Nanobody replacements against a HicB-like antitoxin

The target is a HicB-like antitoxin domain-containing protein from Candidatus Magnetobacterium casensis.

Target sequence: MLLLKILAKQGIIAESRDYKVLMKLDGGEMREVILYPGEDGYWVVECPSLPGCVSQGKTKKEAIKNIKEAISCYIHALEEDNLPVPKEKFEVSVVVI

Starting nanobody, numbered sequentially like the target: QVQLVESGGGLVQPGGSLRLSCVASGFTLRFYTMNWFRQAPGKEREFVAGVDPFGGPTYYADSVKGRFTVSRDDAKNTVYLQMNSLKPEDTGVYYCKRRGTIYSPELWGQGTQVTVSS

Modelled complex:
């Protein structure tokens, strides 16, 4: 429900797969990210498997580069705090309502 | 309650400097991208600067690059905007924003006035 609300609010059309990207991290781990335009003229990228892990960029390419770094930093911070790192479950879907 | 409170605005001469602060309450700043926006009278709100969490990148509007520096201190739950070489066109209300996520809605502060005038 929350994911659908955010995607609908941002104008992301469920028919386009260009807004779901599978990202390979430096350790070989895979993470799904969602890419959408932000209100501030920046592209926004979120990693749904890591709650609150978001980045941005002036272009799609820059935003994808930045979220890769943000994911790595997010995971490192959890590990430093001895908190569990959520697993990627490959459950992101975009739907037309 | 979840809120952002900006401070540090004021009247300053052209070429002067100000440092804005944005204190977060009711949530941990550590995990969020934080942005600064500004709104001049009669104009739409515009992006100024932003900073990603965990030592991530900073972002700047072209109009402020080289003059403004955004930073964060997650231990103090605070974001800063250092504004140098201020110009009259920098005048406006400056807002701190927590970028919305699929888990948490965006959050805006109430703003702090910056006036650059002789």
């Amino acid at each position: 429900m929350l994911l659908l609300k955010i995607l609908a609010k941002q104008g992301i059309i469920a028919e386009s797969r260009d807004y779901k990207v599978l990202m390979k991290l430096d350790g070989g781990e895979m993470r799904e990210v969602i890419l959408y335009p932000g209100e501030d003229g920046y592209w926004v990228v979120e990693c749904p498997s890591l709650p609150g892990c978001v980045s941005q960029g002036k272009t799609k390419k820059e935003a994808i580069k930045n979220i890769k770094e943000a994911i790595s930093c997010y995971i490192h911070a959890l590990e430093e705090d001895n908190l569990p790192v959520p697993k990627e479950k490959f459950e992101v879907s975009v739907v037309v309502i | 309650q979840v809120q952002l409170v900006e401070s540090g605005g004021g009247l300053v001469q052209p070429g002067g400097s100000l440092r804005l602060s944005c204190v977060a309450s009711g949530f941990t700043l550590r995990f969020y991208t934080m942005n600064w926006f500004r709104q001049a009278p009669g104009k739409e709100r515009e992006f100024v600067a932003g900073v990603d969490p965990f030592g991530g990148p900073t972002y700047y509007a072209d109009s402020v690059k080289g003059r403004f520096t955004v930073s964060r201190d997650d231990a103090k739950n605070t974001v800063y905007l250092q504004m140098n070489s201020l110009k009259p066109e920098d005048t406006g209300v400056y807002y701190c924003k927590r970028r919305g996520t699929i888990y948490s809605p965006e959050l805006w502060g109430q703003g702090t006035q910056v006036t650059v005038s002789s």

All structures here are modeled, so every binding effect is a prediction, not a measurement.

1. T101S and I102P alter the binder's CDR3, where Thr101 rests on target Val54, and Ile102 touches target Glu46 and Pro48 and hydrogen-bonds to Glu46 through its backbone. Which is predicted to bind more tightly, this variant or the template, the best design so far? The template, which stays. The variant cannot be placed reliably. Proline lacks a backbone NH, which may matter, but neither replacement is tested alone.

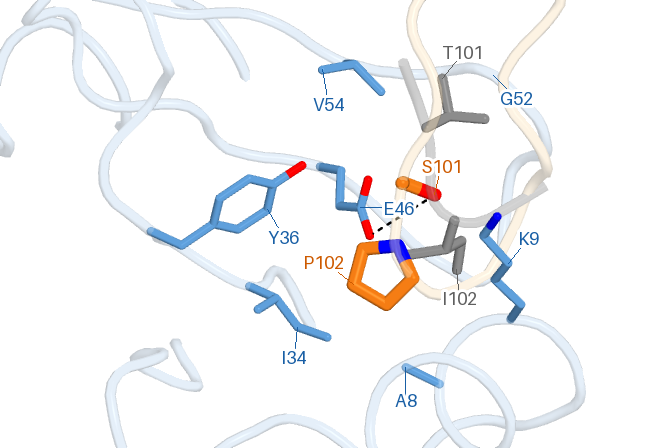
T101S and I102P near target Glu46 and Val54, with old side chains gray, new ones orange and target residues blue. Only one of the repeated predictions is pictured each time, with dashes for its possible hydrogen bonds; the text counts only contacts that most of the models share.

2. In CDR1, binder Thr33 hydrogen-bonds to the backbone of target Val54. Does T33L leave predicted binding unchanged? No, it goes up, and T33L enters the template. Leucine lies along the target's Val54, Ser55 and Gln56 strand, where nonpolar contact may make up for the lost bond.

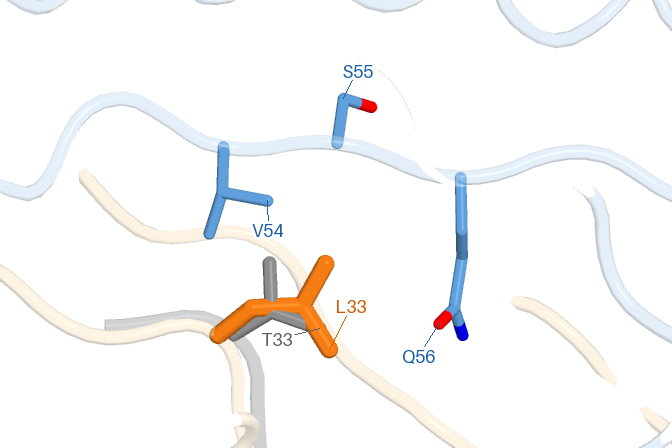
T33L beside target Val54, Ser55 and Gln56.

3. In CDR2, binder Asp52 hydrogen-bonds to target Ser55, and binder Phe54 leans on the target helix at Cys73, Tyr74 and Ala77. What happens to predicted binding with D52L and F54M? It weakens, and both are dropped. No dependable binding arrangement emerges. Leucine cannot keep aspartate's hydrogen bond, though methionine's part is unresolved.

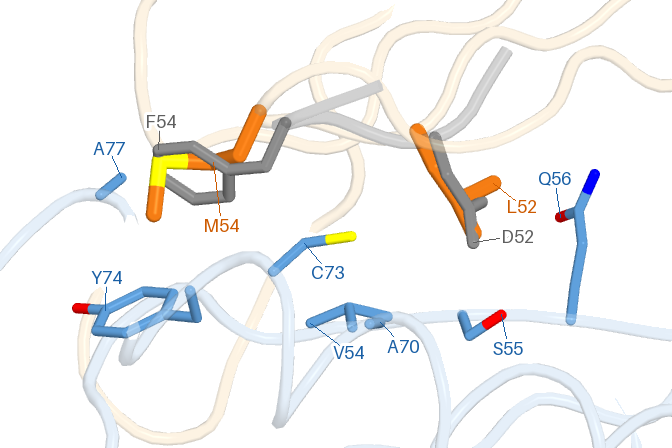
D52L and F54M near target Ser55, Cys73, Tyr74 and Ala77.

4. Binder Tyr59, in CDR2, touches target Tyr42 and Gln56 and hydrogen-bonds to Ser55 and the Gln56 backbone. Which is predicted to bind more tightly, the Y59R variant or the template? The template, so it stays. The variant's placement is uncertain; a long, charged side chain may suit this spot poorly.

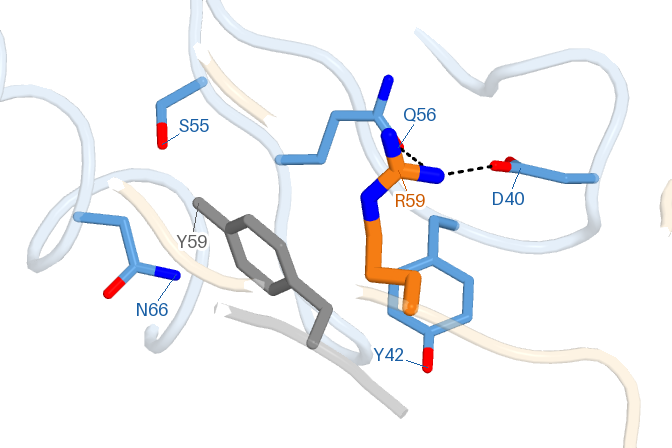
Y59R near target Tyr42, Ser55 and Gln56.

5. Y59T replaces the same tyrosine, with its contacts to target Tyr42, Ser55 and Gln56. Is predicted binding unchanged? No, it rises, and Y59T is kept. Threonine retains only the Tyr42 contact. Binder Pro57 gains target Glu69 while binder Phe31 loses target Tyr74, suggesting that a compact residue lets CDR2 settle differently against the helix.

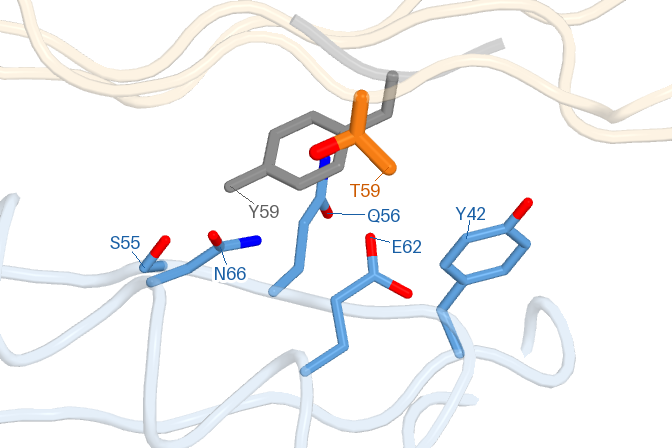
Y59T near target Tyr42, Ser55 and Gln56.

6. In CDR2, binder Pro53 grazes target Val54, and binder Gly55 grazes target Glu69 and Cys73. What do P53A and G55N do to predicted binding? They improve it, and both join the template. Neither new residue holds a consistent target contact, so the contacts explain nothing here, and neither can be credited alone.

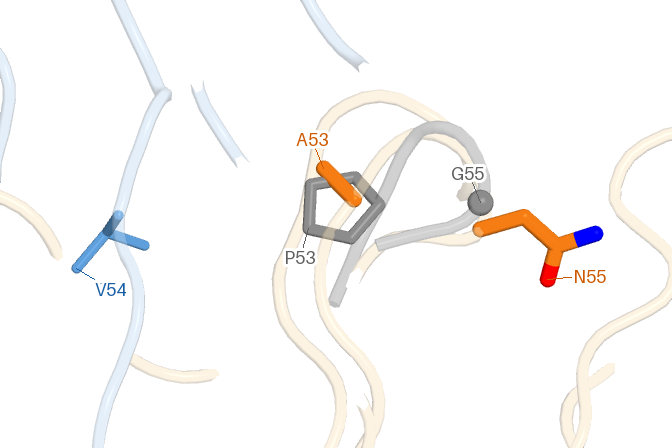
P53A and G55N near target Val54.

7. Binder Phe54 meets target Cys73, Tyr74 and Ala77; binder Ile102 meets target Leu2, Ile6, Glu46 and Pro48. Is the template or its F54I and I102L variant expected to bind more tightly? The template, which is retained. Ile54 loses Cys73, and Leu102 loses Leu2 and Ile6 despite keeping the backbone bond to Glu46. Either loss of nonpolar contact could be responsible.

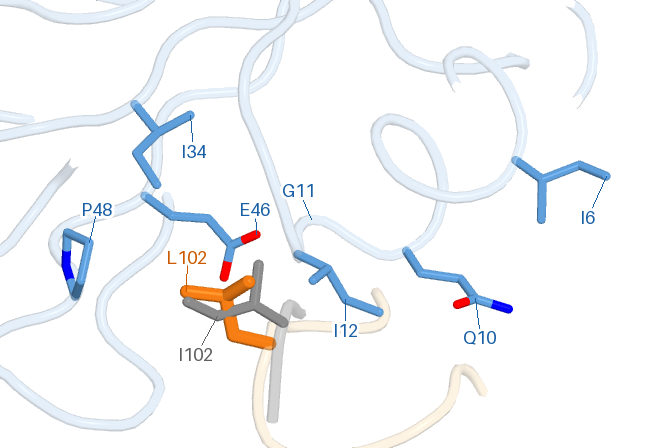
I102L near target Ile6, Glu46 and Pro48.

8. Binder Thr59 touches target Tyr42. Does T59Y leave modeled binding as it is? No, it goes down, so threonine stays. Tyrosine recovers its hydrogen bonds, and binder Phe31 regains target Tyr74, but binder Pro57 loses target Ala70 and binder Lys65 approaches the like-charged target Lys58. As in step 5, overall seating seems to outweigh tyrosine's bonds.

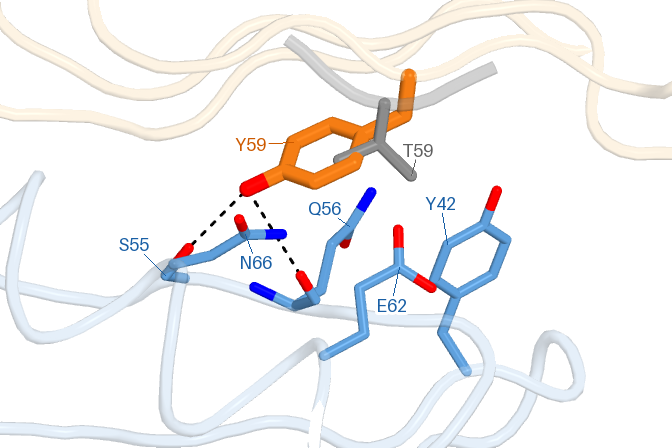
T59Y near target Tyr42, Ser55 and Gln56.

9. Binder Phe31, in CDR1, only brushes target Gly52. What happens to predicted binding with F31Q? Very little, and the template keeps phenylalanine. Glutamine brushes Gly52 too, so this position probably contributes little in the current arrangement.

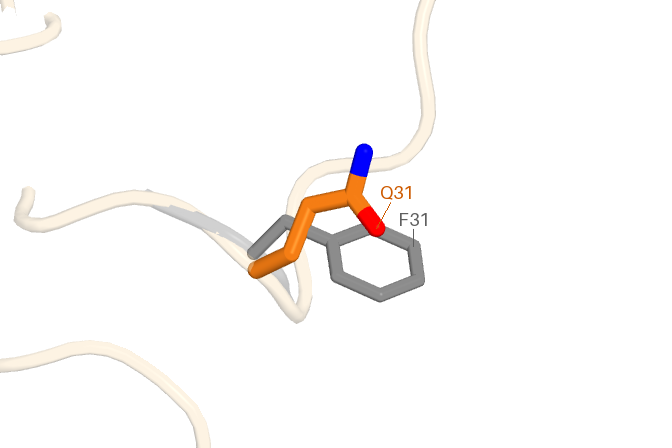
F31Q, with no target residue close enough to be drawn.

10. Binder Leu33 covers target Val54, Ser55 and Gln56. Which is predicted to bind more tightly, the L33T variant or the template? Neither; they look equivalent, and leucine stays. Threonine restores the bond to the Val54 backbone, and binder Arg99 gains contact with Val54, perhaps compensating. Leucine's advantage in step 2 apparently depends on its surroundings.

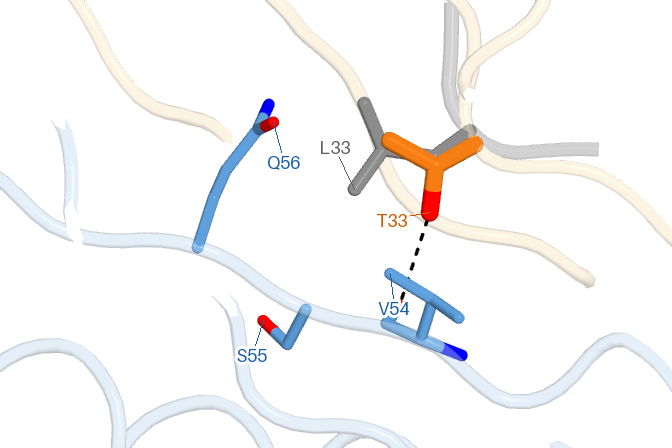
L33T beside target Val54, Ser55 and Gln56.

11. Binder Arg30, in CDR1, forms a salt bridge with target Asp81, and binder Asp52 hydrogen-bonds to target Ser55. Do R30L and D52G leave predicted binding unchanged? No, it falls sharply, and both are discarded. Neither new residue keeps a lasting contact, and binder Pro57 loses target Ala70. Removing two polar anchors is the likely cause, though their shares are unknown.

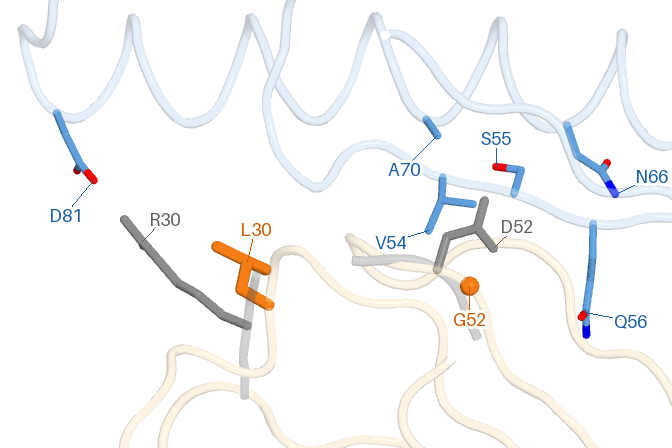
R30L and D52G near target Asp81 and Ser55.

12. In CDR3, binder Arg99 forms a salt bridge with target Asp40, touches Val44 and hydrogen-bonds to Gln56; binder Thr101 rests on target Val54. What happens to predicted binding with R99N and T101K? It gets much weaker, so the template stands. Asn99 merely skims Val44 and Val54, Lys101 meets target Gly52, and binder Ile102 loses target Pro48. New links from binder Phe47 to target Asp40 and binder Lys97 to target Glu39 apparently cannot compensate. Either replacement could contribute.

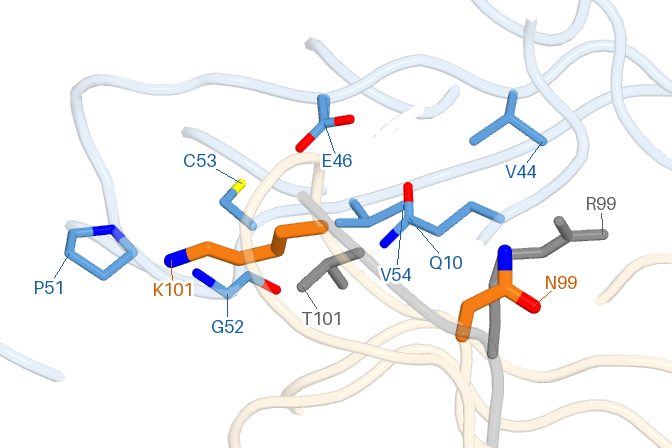
R99N and T101K near target Val44, Gly52 and Val54.

13. L33F replaces the binder leucine lying across target Val54, Ser55 and Gln56. Is the variant or the template expected to bind more tightly? The template, by a wide margin, and it stays. Phenylalanine touches the same residues and binder Asp52 gains target Ala70, but binder Asn35 loses its hydrogen bond to Gln56. The ring is probably too bulky for a space that accepts leucine or threonine.

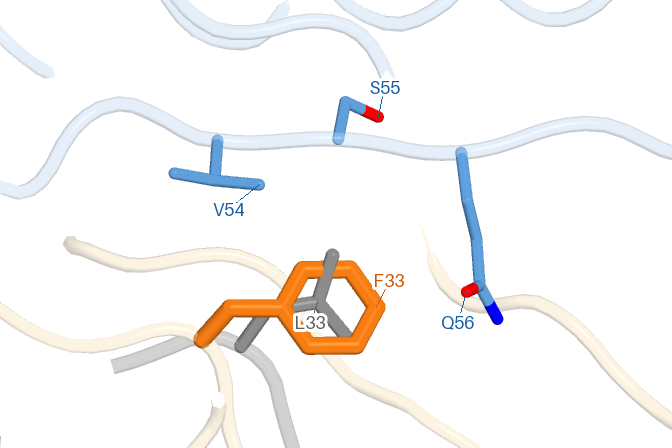
L33F beside target Val54, Ser55 and Gln56.

14. Binder Thr101 sits against target Val54. Is predicted binding unchanged by T101R? No, it drops, and threonine remains. Arginine touches target Gly52 and bonds to the Pro51 backbone, but binder Arg99 loses its links to target Asp40 and Gln56, and binder Ile102 its backbone bond to target Glu46. The long side chain seems to unseat its neighbors.

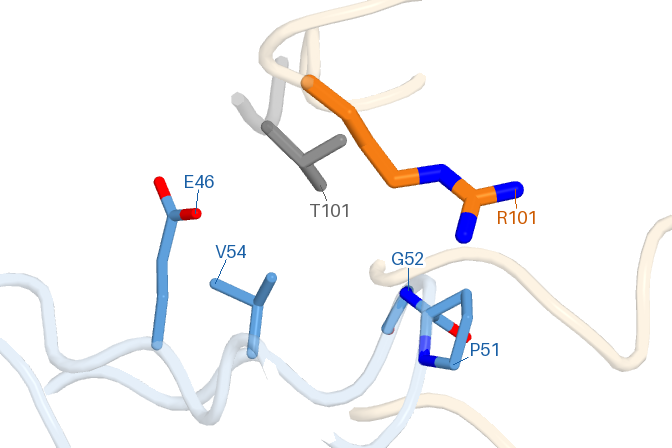
T101R near target Pro51, Gly52 and Val54.

15. Binder Phe54 lies against target Cys73, Tyr74 and Ala77. What does F54G do to predicted binding? It improves it, and F54G enters the template. Glycine hardly reaches the helix, but binder Arg30 now touches target Ala77 and Asp81 and adds a salt bridge to Glu80. Removing the ring plausibly lets CDR1 approach this acidic end of the helix.

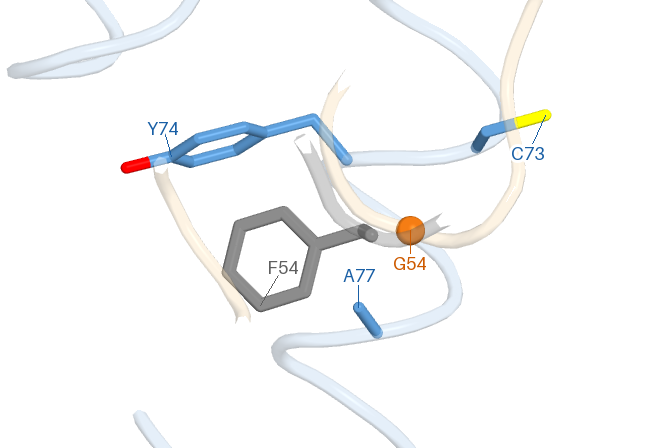
F54G near target Cys73, Tyr74 and Ala77.

16. Binder Gly54 grazes target Cys73 and Ala77, and binder Thr59 touches target Tyr42 and Gln56. Which is predicted to bind more tightly, the G54L and T59L variant or the template? The template, so both are dropped. Leu54 contacts Tyr74 and Ala77 and Leu59 adds target Gly57, yet binder Arg30 loses its recent gains. Renewed bulk at 54 could explain this, though T59L may contribute.

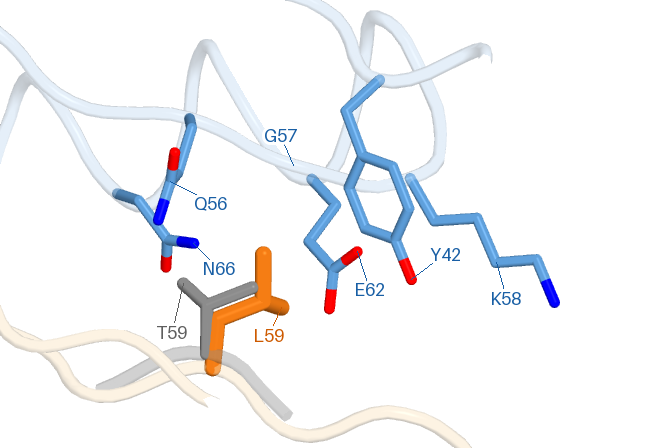
T59L near target Tyr42, Gln56 and Gly57.

17. Binder Gly50, in CDR2, makes only glancing contact with target Gln56. Does G50Y leave predicted binding unchanged? No, it falls steeply, and glycine stays. Tyrosine presses against Gln56 and bonds to its backbone, but binder Thr59 loses target Tyr42 and Gln56, and binder Phe31 loses target Ala77. The ring probably wedges the surfaces apart.

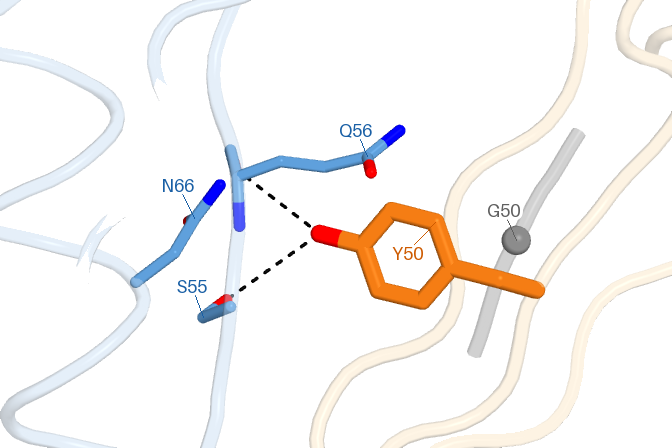
G50Y near target Ser55, Gln56 and Asn66.

The best design overall carries T33L, P53A, F54G, G55N and Y59T. It is predicted to bind far better than the start, with a confidently modeled interface.

Final sequence: QVQLVESGGGLVQPGGSLRLSCVASGFTLRFYLMNWFRQAPGKEREFVAGVDAGNGPTTYADSVKGRFTVSRDDAKNTVYLQMNSLKPEDTGVYYCKRRGTIYSPELWGQGTQVTVSS

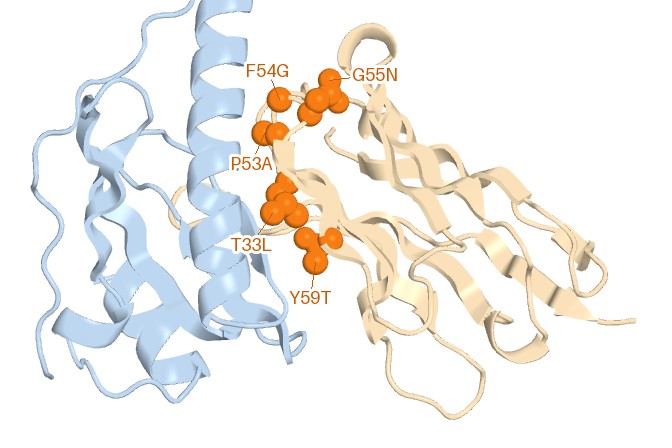
The final complex, with the target pale blue, the binder pale orange and side chains that differ from the start as orange spheres.

The predictions favor a binder that fits closely over the target's Val54 to Gln56 strand. Binder position 33 suits leucine or threonine, with Asn35 and Asp52 supplying hydrogen bonds to target Gln56 and Ser55. Binder Arg99 and Arg30 pair with acidic patches, at target Asp40 and at Glu80 and Asp81. Beside a compact Thr101, the nonpolar Ile102 and aromatic Tyr103 of the binder cover target Glu46, Pro48 and Pro51. Support for Arg30, Asp52, Arg99 and Ile102 comes from contacts and paired replacements only.

The models also favor small residues in CDR2: glycine at 50 and 54, and threonine at 59. In the final design, binder Pro57 meets the target helix at Asn66, Glu69 and Ala70, and binder Phe31 meets Tyr74, Ala77, Leu78 and Leu83, although glutamine served equally at 31 in an earlier template. They disfavor phenylalanine at 33 or 54, tyrosine at 50 or 59, and arginine at 59 or 101. On this target, a large side chain often appears to gain contacts at the expense of better ones nearby.